Substitutions in a Nanobody Against a Paenibacillus DUF1871 Family Protein

The target was a DUF1871 family protein from Paenibacillus: MRESFTNCESDAMACSRLFYPHIKEAVDLWDPIGLLSLGAPSDEYDSLSLHITLLYAKRPEPDGMAAQLERYMEEQFGLGPAVMPRDRGEAWTRSIRTFCRHLLEDERLFERYEHWRLHHGRCHTTEVC

The starting nanobody was: EVQLLESGGGEVQPGGSLRLSCAASGFDFREAIWSWYRQAPGKQREWVSTILPNGSSVYAESVKGRFTISRDNAKNTLYLQMSSLRAEDTAVYYCARREVGVNGKDDDDDDVVWGQGTLVTVKP

Computed backbone of the complex, before any changes:
Amino acid sequence: MRESFTNCESDAMACSRLFYPHIKEAVDLWDPIGLLSLGAPSDEYDSLSLHITLLYAKRPEPDGMAAQLERYMEEQFGLGPAVMPRDRGEAWTRSIRTFCRHLLEDERLFERYEHWRLHHGRCHTTEVC
Amino acid sequence: EVQLLESGGGEVQPGGSLRLSCAASGFDFREAIWSWYRQAPGKQREWVSTILPNGSSVYAESVKGRFTISRDNAKNTLYLQMSSLRAEDTAVYYCARREVGVNGKDDDDDDVVWGQGTLVTVKP
């Protein structure tokens, strides 16, 4: 049975809502730029958290997810090894990789992903819509 | 070898405006995270605003909409435009440079360069 392409966006929204609260909590605790600890508003990482949620929903390999996230941080914040001393850039890349691995290995998130997948199909952003 | 020099502080009436400057020397201005902090008498130093390498800026809630952080790469100078000043804005204001790196909130104080501060007094 083919799924209607008119439902594609609502499925992606439902998938995002399933993971987003947990991923936002993890991103805020990670505080990769230090903005929240400095006193920035609690919604400062919301766009980053949404992007990471969309990456997570595709269940990528950890290194692939980390590479995409590193590129996103470079594009959206201007942050990456190119603007850092070498040892800082290596630590930056390692922090992103560690975060992505921990997220993909989180058992609670994976159980939510499996439940969704079994009942609603794959979480993804899709060109079909 | 790296130095930060703040200027532009002074006395101002409530509702007034000031522009603080922080002249930087000895490093690559575009490849750092720049912040303003302030410390009122008897209080802990408080973060005010940060500008990221791509020009994005972030503000403490208490100054949002009233203060604007900016930079002039040609002059190696960081600015804080303050408007609608209130008595609670009275403090010594410091600029700080931090290298871009993992978890900018970490206790890597060795990577932070501080200026000497400039006093802002908002008269009663």

All structures, and all effects on binding, were computed rather than measured.

1. Predicted affinity after E to I at binder position 31 did not depart appreciably from that of the parent sequence, meaning the best design so far. Both side chains lay against target V83, suggesting that this CDR1 contact did not require a charge. The substitution was not kept.

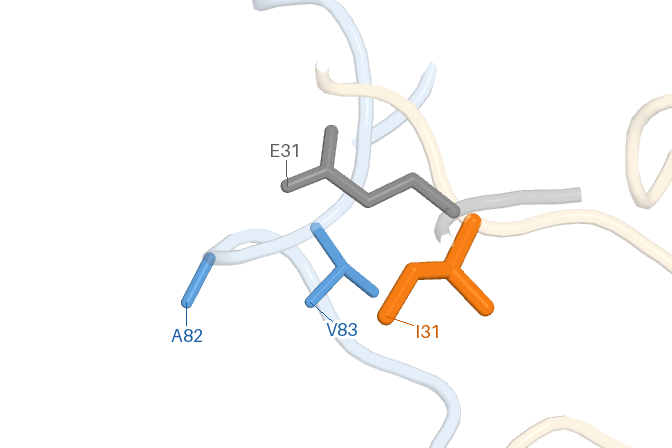
E to I at position 31, with the old side chain gray, the new one orange, and target A82 and V83 blue. Only one of the repeated predictions is pictured each time, with dashes for its possible hydrogen bonds; the text goes by what most predictions agree on, which may be fewer bonds.

2. Binding with N to D at position 54, Y to L at 59, G to A at 101 and D to S at 111 was predicted to worsen. In the parent sequence, N54 in CDR2 hydrogen-bonded to the backbone of target Q76, and D111 in CDR3 formed a salt bridge with target R88. Disturbing either may have been costly, but the mutant could not be placed reliably on the target. It was discarded.

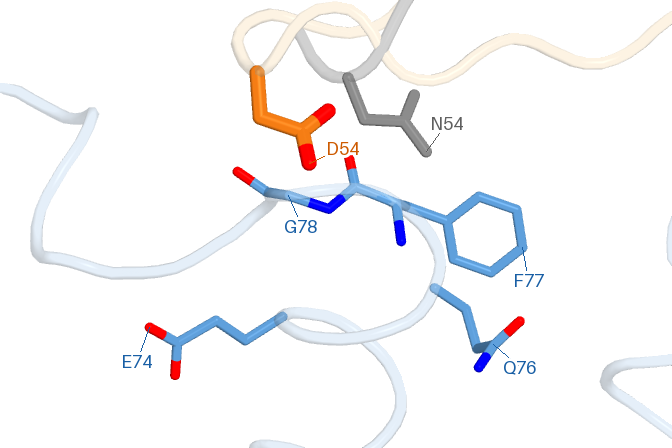
N to D at position 54, near target Q76, F77 and G78.

3. Following P to L at position 53, V to L at 58 and 100, and V to W at 102, the nanobody was expected to bind less tightly. The original residues met largely nonpolar surfaces, including target L35, L79, M84 and W92. Every replacement was larger, so crowding was plausible, though no dependable structure confirmed it. The parent sequence was retained.

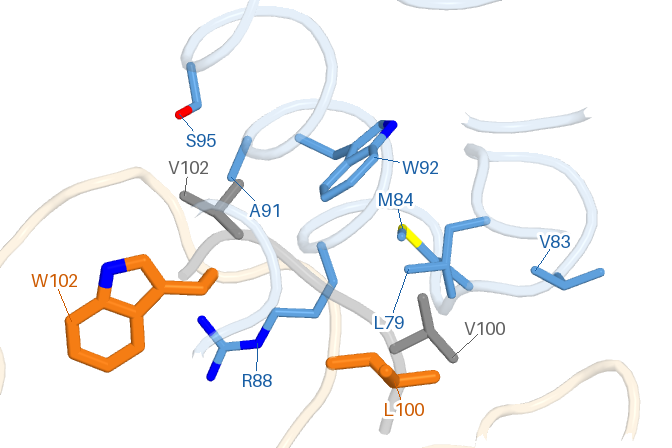
V to L at position 100 and V to W at 102, with target L79, M84, A91 and W92.

4. Here P to I at position 53 and K to M at 105 were examined, and predicted binding was diminished. Binder P53 had rested on target L79, while binder K105 had only grazed the region around target W30. The mutant's binding mode was uncertain, but losing proline's rigidity may have altered CDR2. Neither substitution was kept.

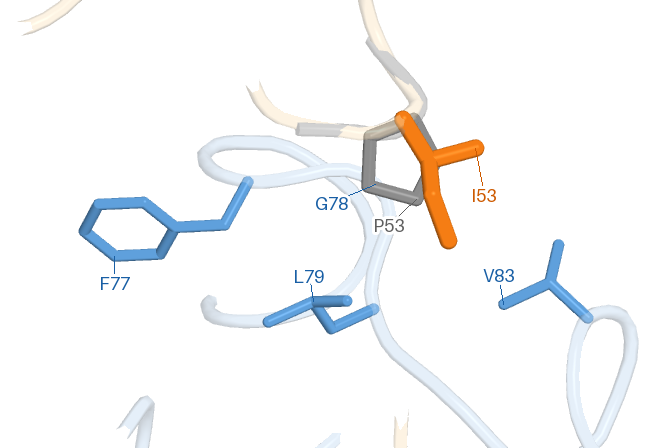
P to I at position 53, beside target G78 and L79.

5. Computed affinity after I to L at position 33, P to S at 53, N to V at 103 and D to E at 108 stayed about level. The nanobody shifted, its L33 settling against target I33 and its S53 hydrogen-bonding to the backbone of target G78. These gains perhaps offset the loss of proline's contact with target L79. Binder V103 and E108 made little or no contact, and the parent sequence stood.

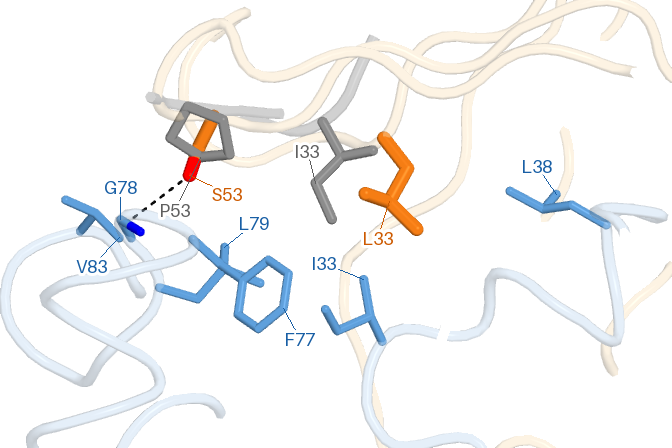
P to S at position 53 and I to L at 33, with target I33, G78 and L79.

6. Binding with P to Y at position 53 alone worsened in the prediction. No reliable complex emerged, but the site beside target L79 probably suited compact residues, such as proline or serine, better than an aromatic ring. Proline stayed.

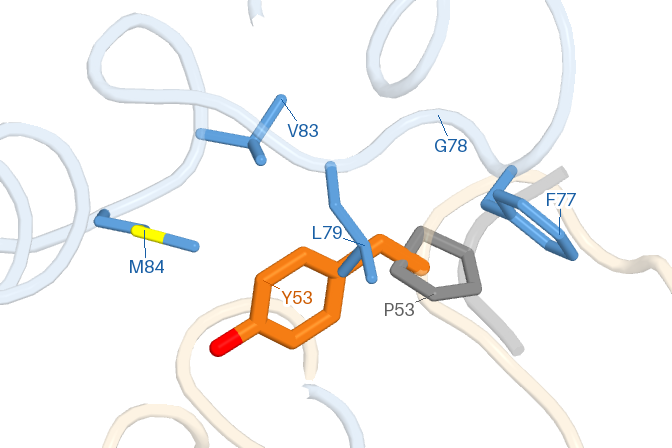
P to Y at position 53, near target L79, V83 and M84.

7. Following S to I at position 56, the nanobody was expected to bind about as tightly as before. Serine in this CDR2 position had skimmed target Q76, and isoleucine added only a glancing contact with target F77. Elsewhere, contacts with target A40, W92 and S95 were lost without evident cost. The mutant was set aside.

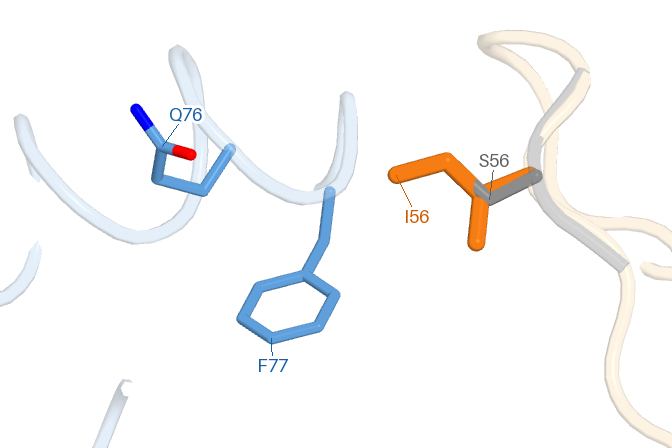
S to I at position 56, with target Q76 and F77.

8. Here Y to H at position 59 was examined, and modelled binding was essentially unaffected. Either ring merely brushed target P41, consistent with a peripheral position. Tyrosine was retained.

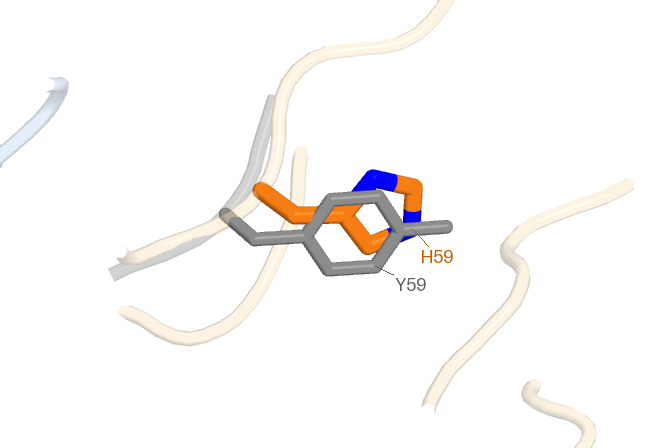
Y to H at position 59, with no target residue close enough to be drawn.

9. Predicted affinity after S to K at position 56 improved on the parent sequence. Lysine lay against target F77, although contacts with target A40 and S95 lapsed elsewhere. Its long, flexible hydrocarbon stem presumably reached the aromatic ring better than serine or isoleucine could. This mutant became the parent sequence.

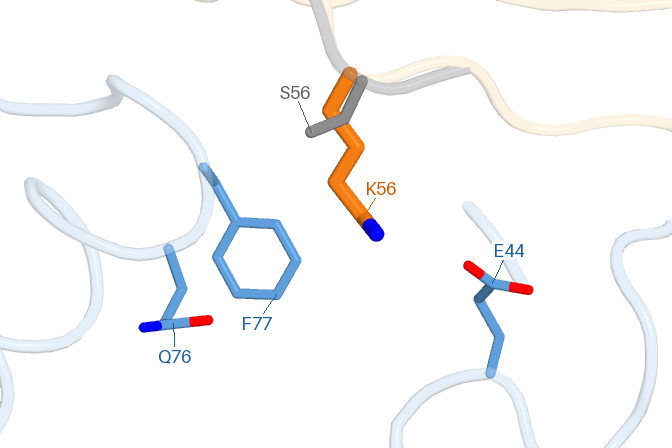
S to K at position 56, with target E44, Q76 and F77.

10. Binding with L to I at position 52, Y to A at 59, D to L at 109 and D to N at 111 was predicted to worsen sharply. Binder L52 had pressed against target F77, and both aspartates had formed salt bridges with target R88. Neutralizing them was a likely cost, but without a trustworthy structure or separate mutants the cause remained open. None was adopted.

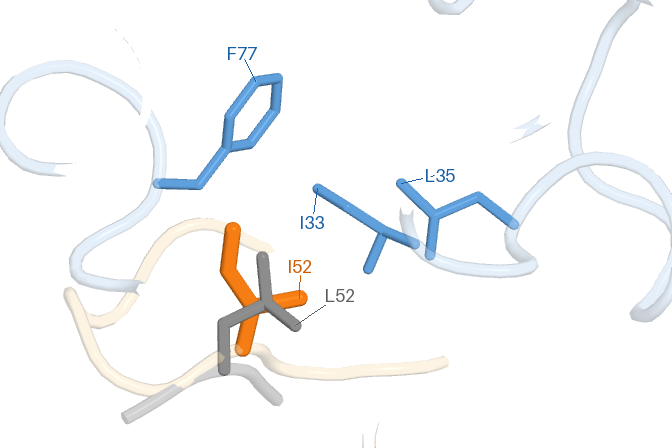
L to I at position 52, with target I33, L35 and F77.

11. Following G to Y at position 101 and K to V at 105, the nanobody was expected to bind more tightly. Glycine had hardly engaged the target, whereas tyrosine covered the target loop of P32, I33 and G34. Valine gave up lysine's hydrogen bond to the backbone of target L29, but binder N103 gained one to that of target W30. The added CDR3 contacts apparently outweighed the loss, and both substitutions were carried forward.

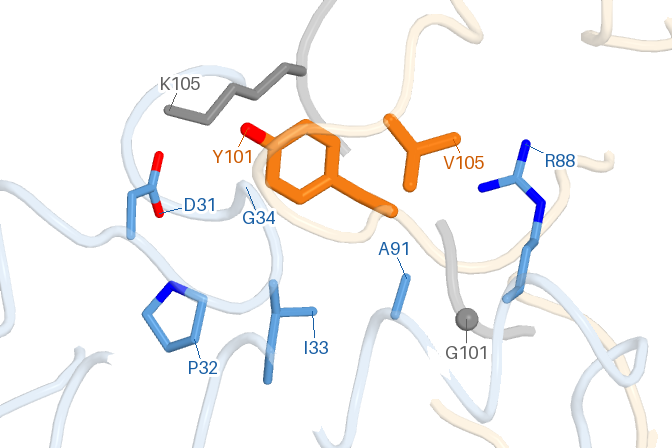
G to Y at position 101 and K to V at 105, with the old binder overlaid on the new pose near target P32, I33, G34 and A91.

12. Here N to F at position 54, K to Y at 56, V to H at 58 and Y to Q at 101 were examined, and predicted binding was greatly diminished. Phenylalanine could not reproduce asparagine's hydrogen bonds to the backbone of target E75 and Q76, and glutamine only skirted the loop around target I33. A new hydrogen bond from binder H58 to target E44 evidently did not compensate. The mutant was dropped.

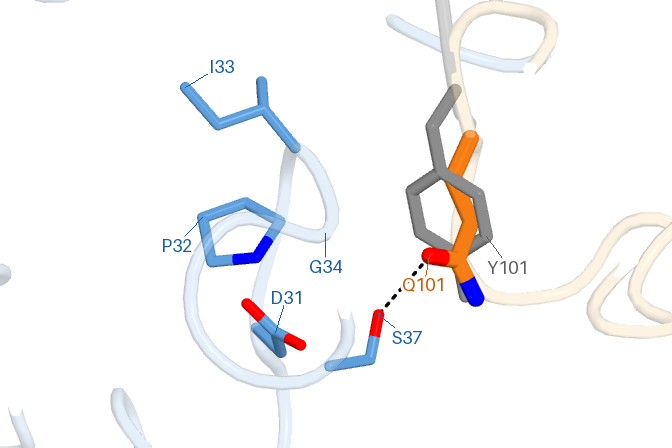
Y to Q at position 101, beside target P32, I33 and G34.

13. Computed affinity after N to Q at position 54 and V to E at 58 declined steeply. The complex could not be modelled with confidence. The longer amide may have misaligned the backbone hydrogen bonds, while glutamate brought negative charge to a site bordered by target L35 and the acidic E44. The parent sequence was unchanged.

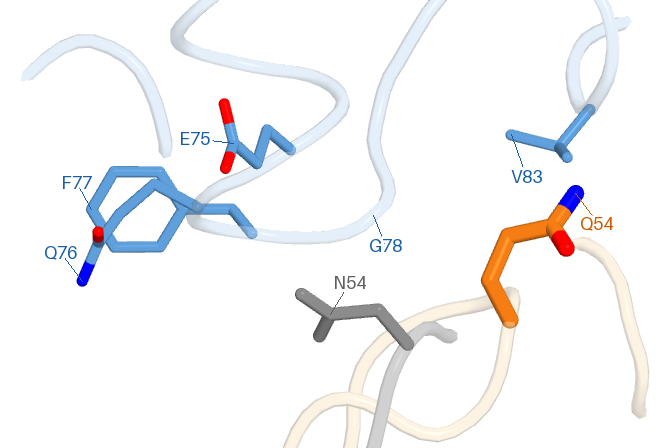
N to Q at position 54, near target E75, Q76 and F77.

14. Binding with E to H at position 31, V to F at 58, D to Y at 106 and D to L at 108 was predicted to improve. Histidine met target V83 more fully, and phenylalanine reached target F77 while keeping valine's partners. Neither aspartate had held a stable contact, but tyrosine now lay against target R88, and leucine against target G34, S37 and L38. Binder K64 also gained a salt bridge with target E44. Broader packing probably helped, despite some contacts lost by CDR3, and the substitutions were adopted together.

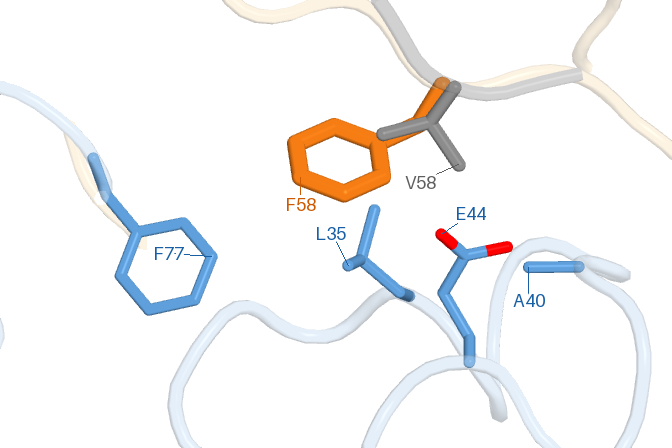
V to F at position 58, with target L35, E44 and F77.

15. Following E to Q at position 99, the nanobody was expected to bind far less tightly. This CDR3 residue still touched target R88 but lost target P85. Because the two side chains are similar in size, the likeliest cause was the removal of negative charge near the arginine. Glutamate was kept.

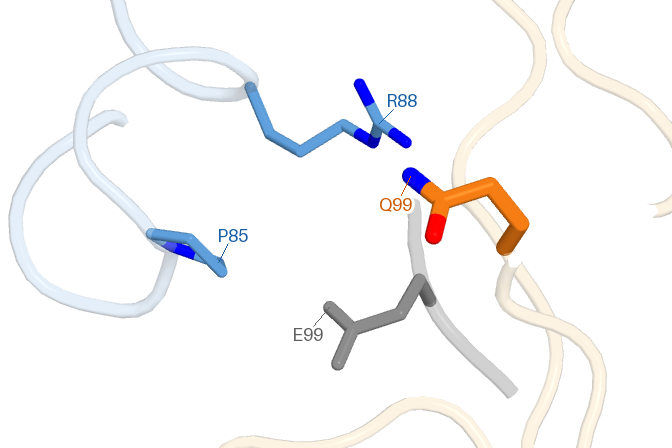
E to Q at position 99, with target P85 and R88.

16. Here V to Y at position 102 was examined, and modelled binding was severely diminished. Valine had fitted against the target helix at A91 and W92. Tyrosine, perhaps too bulky for that site, lay instead on target I33 and G34, while binder Y101 moved to target M84 and R88. The nanobody shifted, and its N54 lost the hydrogen bond to target Q76. Valine was retained.

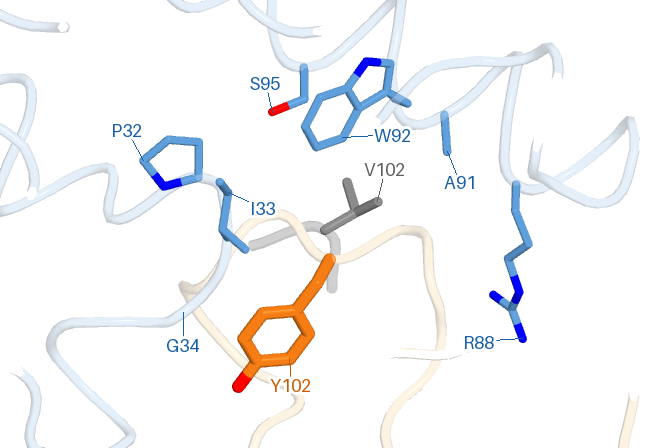
V to Y at position 102, with target I33, G34, A91 and W92.

The best design was mutant 14, which had a confidently modelled interface and was predicted to bind far better than the starting nanobody: EVQLLESGGGEVQPGGSLRLSCAASGFDFRHAIWSWYRQAPGKQREWVSTILPNGKSFYAESVKGRFTISRDNAKNTLYLQMSSLRAEDTAVYYCARREVYVNGVYDLDDDVVWGQGTLVTVKP

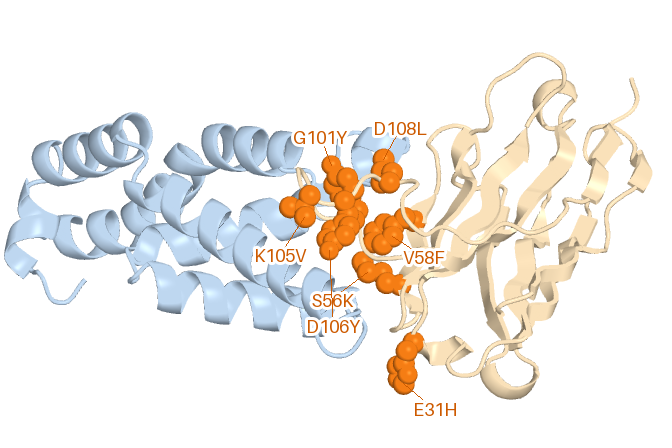
The final complex, with the target pale blue, the binder pale orange, and side chains that differ from the start as orange spheres.

The predictions favored a binder that surrounded target F77 with aliphatic and aromatic surface, supplied by L52, K56 and F58, while a short amide at binder position 54 bonded to the adjacent target backbone. Among the adopted substitutions, only lysine at 56 was shown to help on its own. Along the target stretch from I33 to A40, they favored large aromatic or nonpolar side chains, namely binder Y101, L108 and framework W47. Near target R88, they favored negative charge at binder positions 99 and 111, with the clearest evidence for 99.

They disfavored bulk at binder positions 53 and 102, where compact proline and valine fitted against target L79 and W92, respectively. They also argued against neutralizing the acids near target R88 and, less certainly because it was never changed alone, against replacing binder N54.